The target was hemerythrin.

Target sequence: MSLIKWNDSFSVKVAEIDKQHQKLIVMINDLNDAMKQGKGKDVLGKIINGLVEYTATHFKTEENYFKQFNYPQALAHKKEHDAFVQKVSEFKDEFEKGKISLTLEVMKFLSDWLRNHIKGTDKHYSQFFNEHGLK

Starting binder sequence: SRRERRRELEEFLREAIDNIEFARRKLRKKRAELAEDPDNEDTIEDIEFYEYFLDYFRERRRELERKLRQ

Structure prediction before any mutation:
Amino acid sequence: MSLIKWNDSFSVKVAEIDKQHQKLIVMINDLNDAMKQGKGKDVLGKIINGLVEYTATHFKTEENYFKQFNYPQALAHKKEHDAFVQKVSEFKDEFEKGKISLTLEVMKFLSDWLRNHIKGTDKHYSQFFNEHGLK
Amino acid sequence: SRRERRRELEEFLREAIDNIEFARRKLRKKRAELAEDPDNEDTIEDIEFYEYFLDYFRERRRELERKLRQ
């Protein structure tokens, strides 16, 4: 069973961004599945690296639109992005050094953060982007 | 090697025990939260998440304990 299942409540009414959110959800579910299957550190590390890289790409997409349209909440939104990037980078570094293993706590943090950010903070820009012609 | 495999199993067992303890603590907290806000969908989802993994890791622990006794 997937850890996060996409449904219409996740939509921010911008097709490009919804597609990126769906891909992030797939990557979180892949990490969860690998953990449940007892995959080794190499497999988990590759999934984590991919998640970090794609998250950065996704955040850049949103932040470029914030700049293009002068989104009023851009600074506060970026602070959430920066905090997440910092936390995931710390996790990745400790995981690669063998200082921590993938745990339920880490998986819950990642899934909760993504779900809350997409369904909360990202929703705040939906009407604004649509009014500027981004759909 | 047999010694290397045993160390690996012991690590998995420690992880299972840690995850069980974490899930139990979170369930206690989330169940208290649900009592104060019974229709909170996020809290309900969290409870389902922790209940699923609590059962999973308890079974995992039993399996690992069995293997380590052999």
């Amino acid at each position: 069973m997937s850890l996060i299942k996409w449904n219409d409540s996740f939509s921010v009414k911008v097709a490009e961004i919804d597609k990126q959110h769906q891909k992030l959800i797939v990557m979180i579910n892949d990490l969860n599945d690998a953990m449940k299957q007892g995959k080794g550190k190499d497999v988990l590390g590759k999934i984590i690296n991919g998640l970090v890289e794609y998250t950065a790409t996704h955040f850049k997409t949103e932040e470029n639109y914030f700049k293009q349209f002068n989104y009023p909440q851009a600074l506060a939104h970026k602070k959430e992005h920066d905090a997440f990037v910092q936390k995931v980078s710390e996790f990745k570094d400790e995981f690669e050094k063998g200082k921590i293993s993938l745990t339920l706590e880490v998986m819950k943090f990642l899934s909760d953060w993504l779900r809350n950010h997409i369904k909360g903070t990202d929703k705040h820009y939906s009407q604004f982007f649509n009014e500027h012609g981004l759909k | 090697s047999r010694r290397e495999r045993r160390r690996e199993l012991e690590e998995f067992l420690r992880e299972a025990i840690d995850n069980i303890e974490f899930a139990r603590r979170k369930l206690r907290k989330k169940r208290a939260e649900l009592a104060e806000d019974p229709d909170n969908e996020d809290t309900i989802e969290d409870i389902e998440f922790y209940e699923y993994f609590l059962d999973y890791f308890r079974e995992r622990r039993r399996e690992l304990e069995r293997k380590l006794r052999q």

Every structure and binding outcome described here was computed, not measured.

## Round 1: F53K

Phe53, in the binder's second helix, rested against target Met35, Lys36 and Leu104. Replacing it with lysine reduced predicted binding sharply, and the variant could not be placed reliably on the target. A charged, flexible chain was probably a poor match for a largely nonpolar patch with a lysine already beside it.

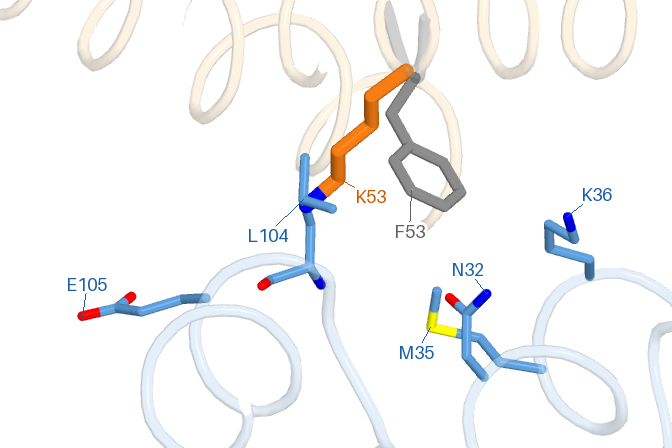
F53K, laid onto the earlier pose near target Met35, Lys36 and Leu104, with the old side chain gray, the new one orange and target residues blue. Throughout, dashed lines are the polar contacts of just the one model drawn; the text follows the consensus of the predictions, so the two can differ.

## Round 2: F53M

The same ring, lying between target Met35, Lys36 and Leu104, was changed to methionine. This variant was predicted to bind worse, and its position was uncertain. Methionine is hydrophobic but neither flat nor rigid, which suggested that nonpolar character alone was insufficient.

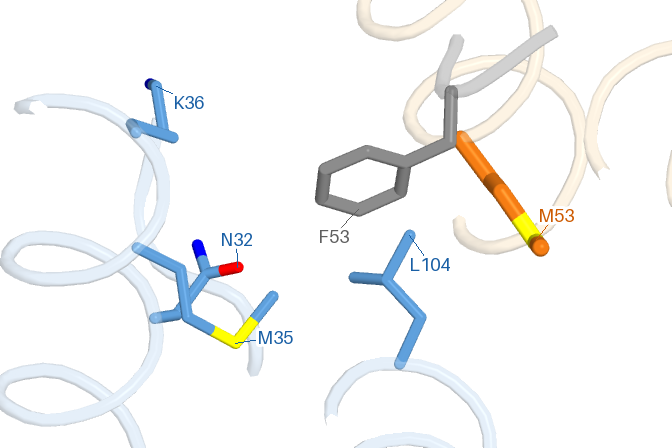
F53M beside target Asn32, Met35, Lys36 and Leu104.

## Round 3: F53A

Alanine next replaced binder Phe53 on that patch. The result was a predicted loss, with no dependable model of the complex. Alanine favors helices, but its methyl group presumably could not fill the space left by the ring.

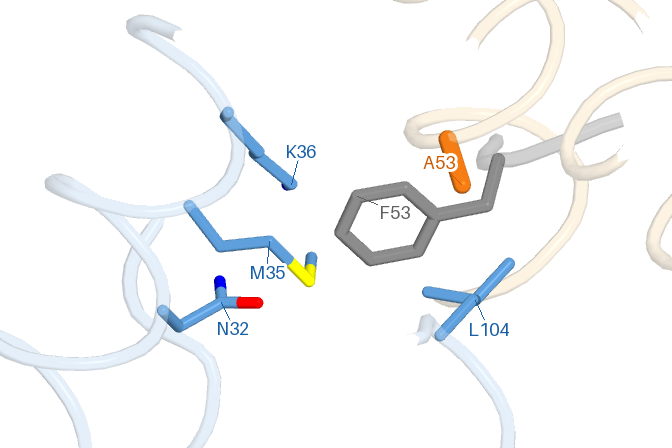
F53A with target Asn32, Met35, Lys36 and Leu104.

## Round 4: N19Q, E45F and F53M

Asn19, in the binder's first helix, hydrogen-bonded to the backbone of target Leu104. In the second helix, Glu45 grazed target Arg115 and Phe53 occupied its nonpolar patch. With all three changed, predicted binding was greatly reduced and no arrangement could be trusted. F53M had been less damaging alone, so the other edits probably added to the loss, though their shares could not be separated.

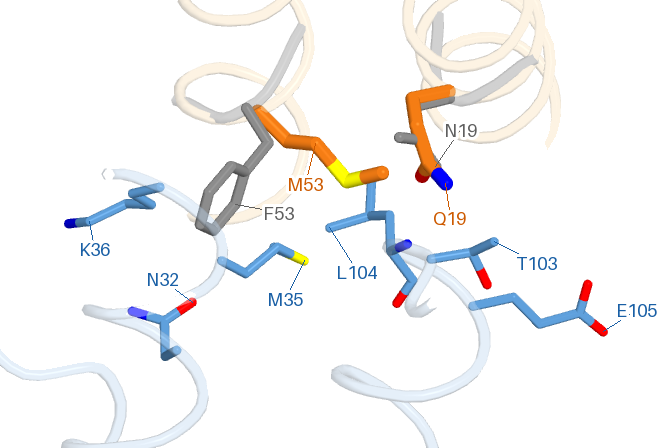
N19Q and F53M, laid onto the earlier pose near target Met35, Lys36, Thr103 and Leu104.

## Round 5: Y50W

Binder Tyr50, in the second helix, lay against target Lys108. The tryptophan variant was predicted to bind worse and did not dock convincingly. Either ring can cover a lysine's hydrocarbon stem, so the extra bulk or the missing hydroxyl may have mattered.

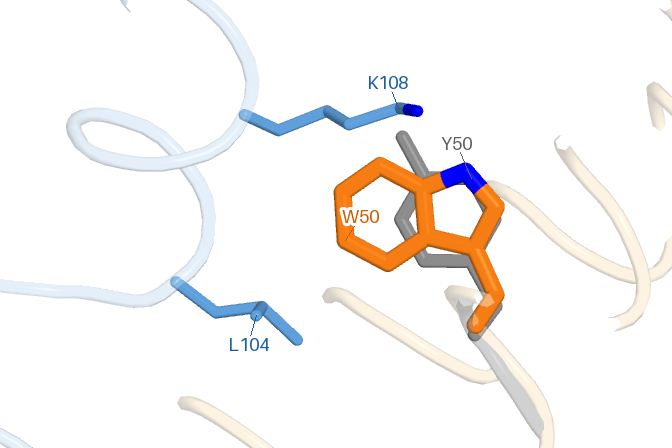
Y50W, laid onto the earlier pose beside target Leu104 and Lys108.

## Round 6: F22M

From the binder's first helix, Phe22 contacted target Leu104 and Glu105. Methionine here brought a predicted loss and left the binding geometry unresolved. A flat ring probably covered these side chains better than a flexible chain could.

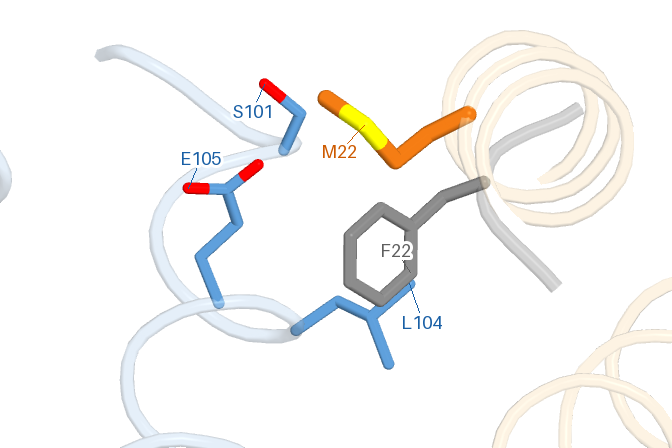
F22M near target Ser101, Leu104 and Glu105.

## Round 7: F57Y

Binder Phe57, one helical turn beyond Phe53, had no consistent contact with the target. Tyrosine improved predicted binding, and this variant became the working design. The new side chain just reached target Met35. Its hydroxyl may have suited the partly exposed rim of the interface, but so light a contact did not fully explain the gain.

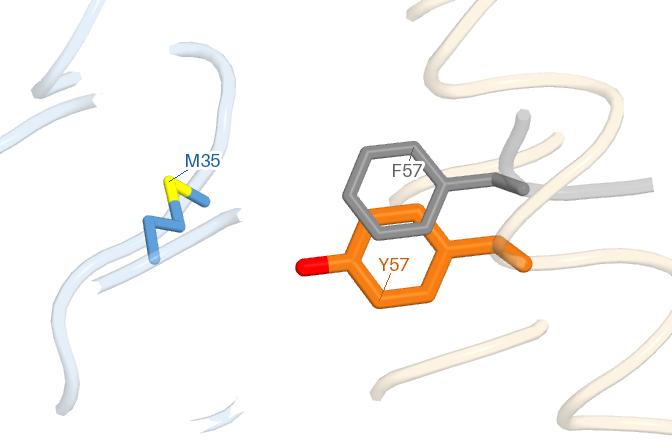
F57Y next to target Met35.

## Round 8: E45F

Binder Glu45, in marginal contact with target Arg115, was now changed to phenylalanine on its own. A large predicted loss followed, and the complex could no longer be modelled reliably. Even without a close contact, the glutamate may have supplied a useful attraction to the arginine.

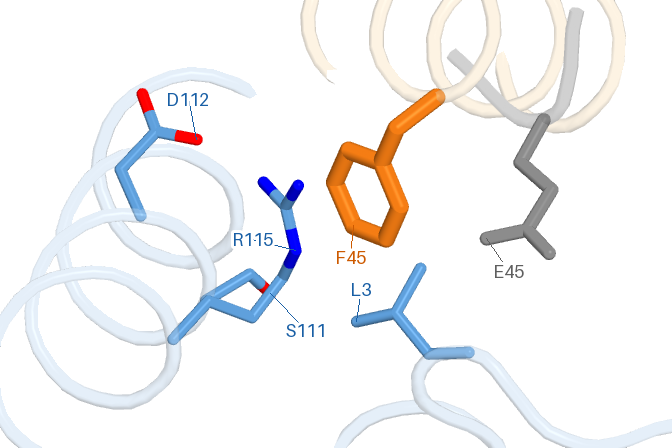
E45F near target Leu3, Asp112 and Arg115.

## Round 9: F49L

Phe49, in the binder's second helix, bridged target Leu3, Leu104 and Lys108. With leucine there, the design was predicted to bind much worse and had no well-defined placement. The smaller, branched side chain probably could not span the same surface.

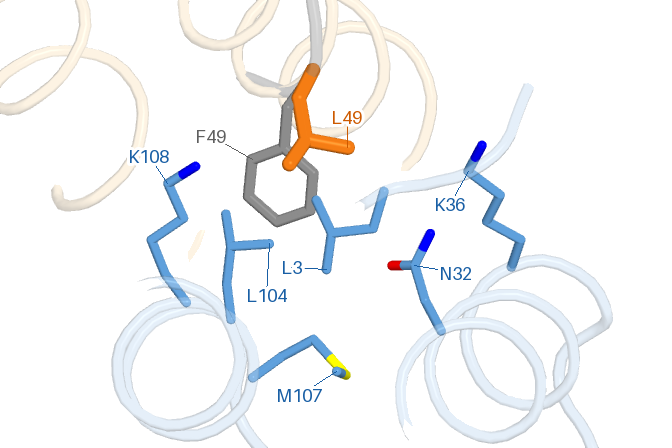
F49L, laid onto the earlier pose among target Leu3, Leu104, Met107 and Lys108.

## Round 10: F53G

Glycine removed the binder's Phe53 side chain from its seat on target Met35, Lys36 and Leu104. Predicted binding was reduced. Gly53 only brushed Leu104, although the binder gained contacts elsewhere: Asn19 against target Leu104, Asp46 against target Lys108, and a salt bridge from Glu45 to target Arg115. These apparently could not compensate for the missing ring, and glycine may also have weakened the helix.

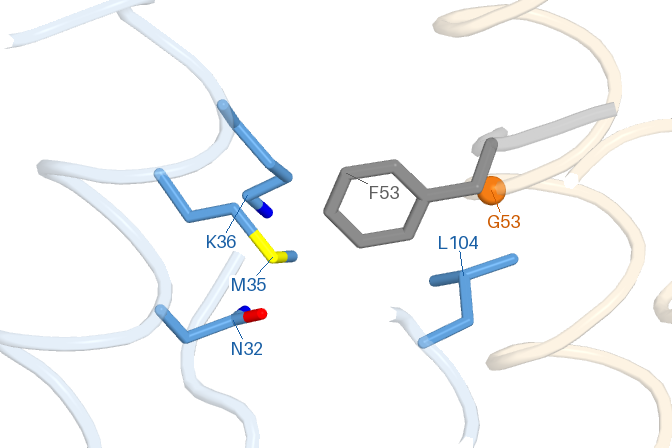
F53G with target Asn32, Met35, Lys36 and Leu104.

## Round 11: D18L, F53Y and R60L

Binder Asp18 in the first helix and Arg60 in the second made no lasting target contacts, while Phe53 sat on target Met35, Lys36 and Leu104. Together the three edits gave a large predicted gain, and all passed into the working design.

The binder shifted on the target. Tyr53 lay against target Leu3, Lys36 and Leu104 and hydrogen-bonded to target Asn32. Leu60 lightly touched target Lys36, and Leu18 remained out of contact. Binder Phe12 now met target Gln37 and Gly38, and Asn19 settled against target Leu104, while Tyr52 stopped resting on target Lys36. Keeping a ring at position 53 while adding a hydrogen bond was a plausible benefit, but the leucines might also have stabilized the helices, and no edit could be credited individually.

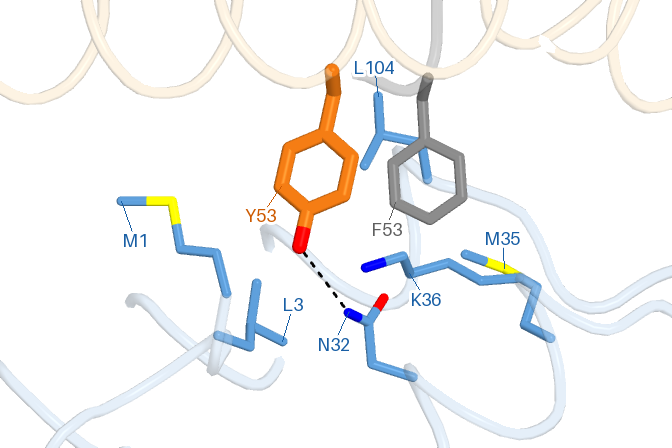
F53Y among target Leu3, Asn32, Met35, Lys36 and Leu104.

## Round 12: F12S, Y50K and Y57F

In the binder, Phe12 covered target Gln37 and Gly38, Tyr50 leaned on target Lys108, and Tyr57 skimmed target Met35, Lys36 and Leu104. The combined edits were predicted to bind far worse, with no credible docking. Serine removed a ring, lysine put a positive charge near Lys108, and phenylalanine undid the edit of round 7. Any of these could have contributed.

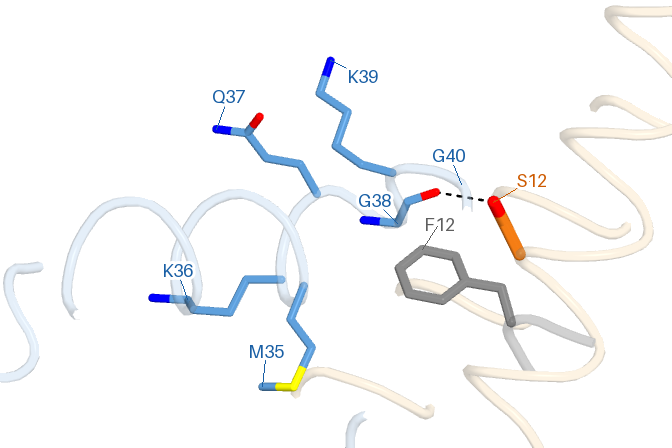
F12S near target Lys36, Gln37, Gly38 and Lys39.

## Round 13: F22Y

Binder Phe22, still against target Leu104 and Glu105, was changed to tyrosine. Predicted binding improved, and the edit joined the working design. Tyr22 kept the same partners and showed no new hydrogen bond, so the contacts did not explain the gain. Its hydroxyl may have suited the polar surroundings of Glu105 while the ring preserved the coverage that methionine presumably lacked.

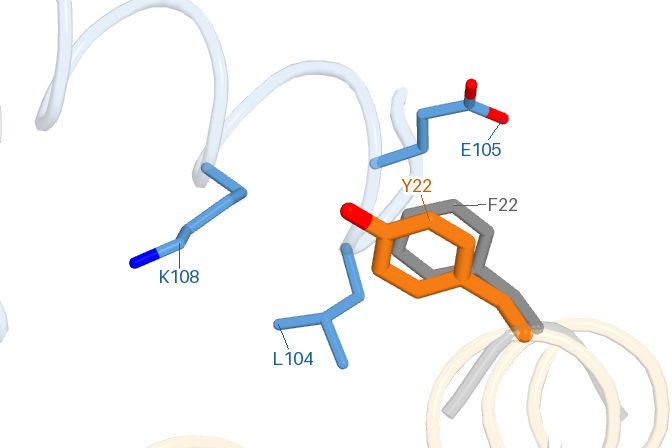
F22Y beside target Leu104, Glu105 and Lys108.

## Round 14: Y56M

Tyr56, in the binder's second helix, rested on target Lys36 and hydrogen-bonded to its backbone. Methionine produced a large predicted loss. Met56 contacted target Met35 and Lys36, but the hydrogen bond was gone and the binder moved. Its Phe12 exchanged target Gln37 and Gly38 for Gly40, and its Asn19 no longer lay against target Leu104. New contacts from Phe49 to target Met107 and from Tyr53 to target Met35 did not make up the difference. The tyrosine's hydrogen bond had probably helped hold the binder in register.

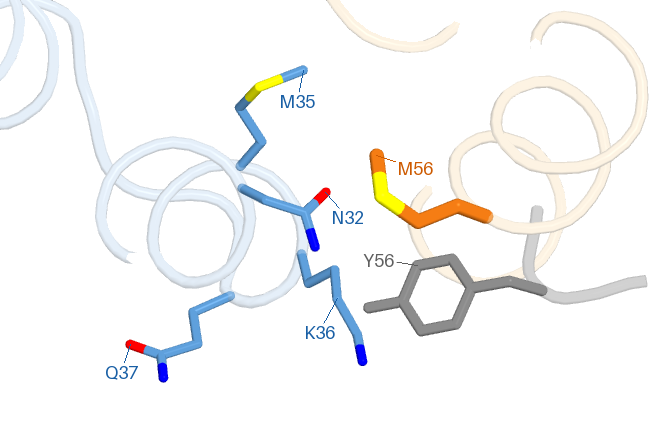
Y56M near target Asn32, Met35, Lys36 and Gln37.

## Round 15: E45R

Arginine replaced binder Glu45 at the fringe of target Arg115. Predicted binding was strongly reduced. Arg45 pressed against Arg115, bringing like charges together. Repulsion was a likely factor, but the similar result with neutral phenylalanine suggested that losing the negative charge mattered in itself.

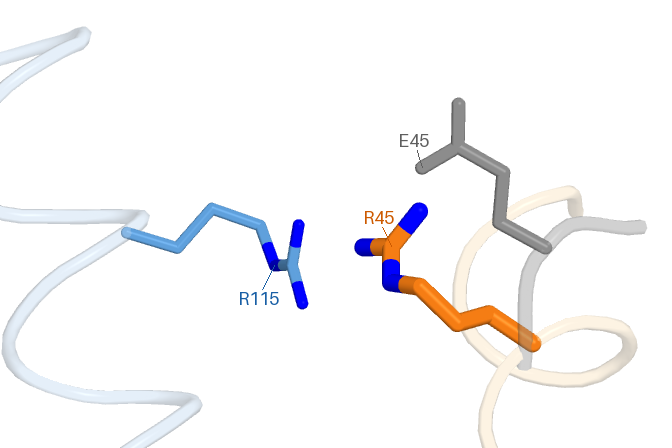
E45R beside target Arg115.

## Round 16: Y52Q

Tyr52, in the binder's second helix, contacted target Met1 and hydrogen-bonded to target Lys36. The glutamine variant was predicted to bind much worse, and its placement was doubtful. Glutamine can form hydrogen bonds, but probably lacked the reach and flat surface to serve both partners.

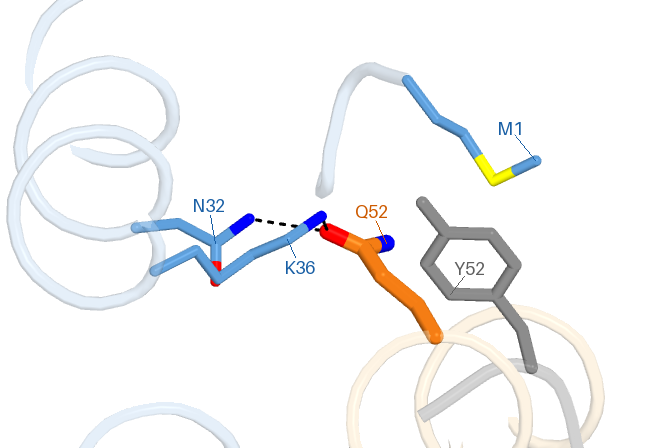
Y52Q with target Met1, Asn32 and Lys36.

## Round 17: E11R

Glu11, in the binder's first helix, had no persistent target partner. Changing it to arginine left predicted binding essentially unchanged, and the edit was not kept. Arg11 hydrogen-bonded to the backbone of target Gly38, and binder Phe12 gained contact with target Lys36, but binder Tyr52 lost its hydrogen bond to that lysine. These changes may have cancelled.

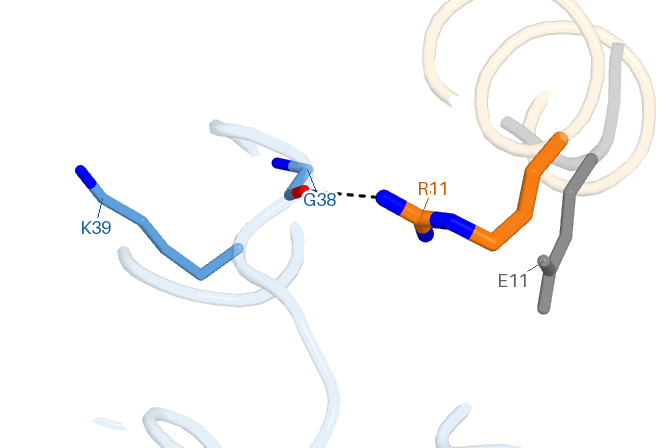
E11R near target Gly38 and Lys39.

## Round 18: N19D

Binder Asn19 lay against target Leu104 and hydrogen-bonded to its backbone. Aspartate, despite its similar shape, caused a large predicted loss. Asp19 only grazed target Thr103 and Leu104, without the hydrogen bond, and the binder shifted. Its Phe12 left target Gln37 and Gly38, and its Tyr53 left target Leu3, although Tyr52 came to rest on target Lys36 and Tyr56 bonded to the backbone of target Met35. Aspartate cannot donate a side-chain hydrogen bond, and its charge may have been unwelcome so near target Leu104 and Glu105.

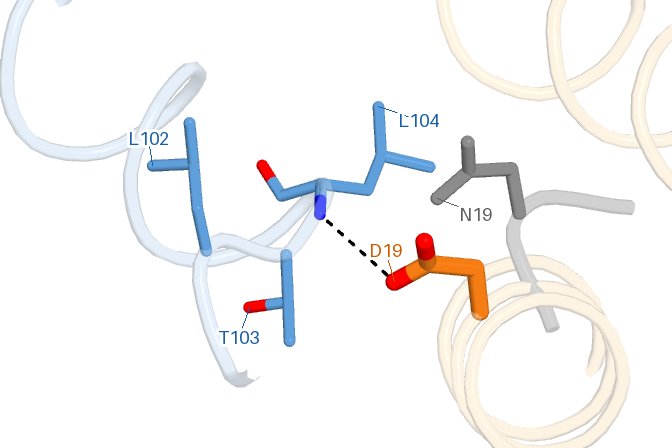
N19D beside target Leu102, Thr103 and Leu104.

## The final design

The best design was the one reached in round 13, carrying D18L, F22Y, F53Y, F57Y and R60L. It was predicted to bind far better than the starting design, with a confidently modelled interface.

Final binder sequence: SRRERRRELEEFLREAILNIEYARRKLRKKRAELAEDPDNEDTIEDIEFYEYYLDYYRELRRELERKLRQ

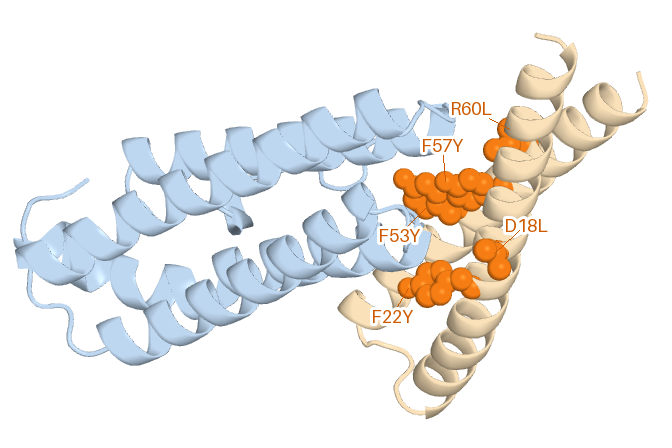
The final complex, with the target pale blue, the binder pale orange and side chains that differ from the start as orange spheres.

The predictions favored aromatic binder residues spread over target Leu3, Leu104 and the stems of Lys36 and Lys108. Phe49 and a ring at position 53 formed the center, with Tyr50 on Lys108 and Phe12 on Gln37 and Gly38, though Phe12 was never tested alone. Tyrosine was preferred to phenylalanine at positions 22 and 57, and at 53 it belonged to the most successful combination of edits.

The favored polar contacts were specific: neutral Asn19 to the backbone of target Leu104, Tyr56 to the backbone of target Lys36, Tyr52 to Lys36, and Tyr53 to target Asn32. Glutamate was preferred at binder position 45, near target Arg115. Binder Asp46 formed a salt bridge with target Lys108 but also lay near the like-charged Asp112, and was not varied.

The predictions argued against replacing interface rings with small or flexible side chains, enlarging Tyr50 to tryptophan, placing a positive charge at position 45 or 53, and putting a negative charge at position 19.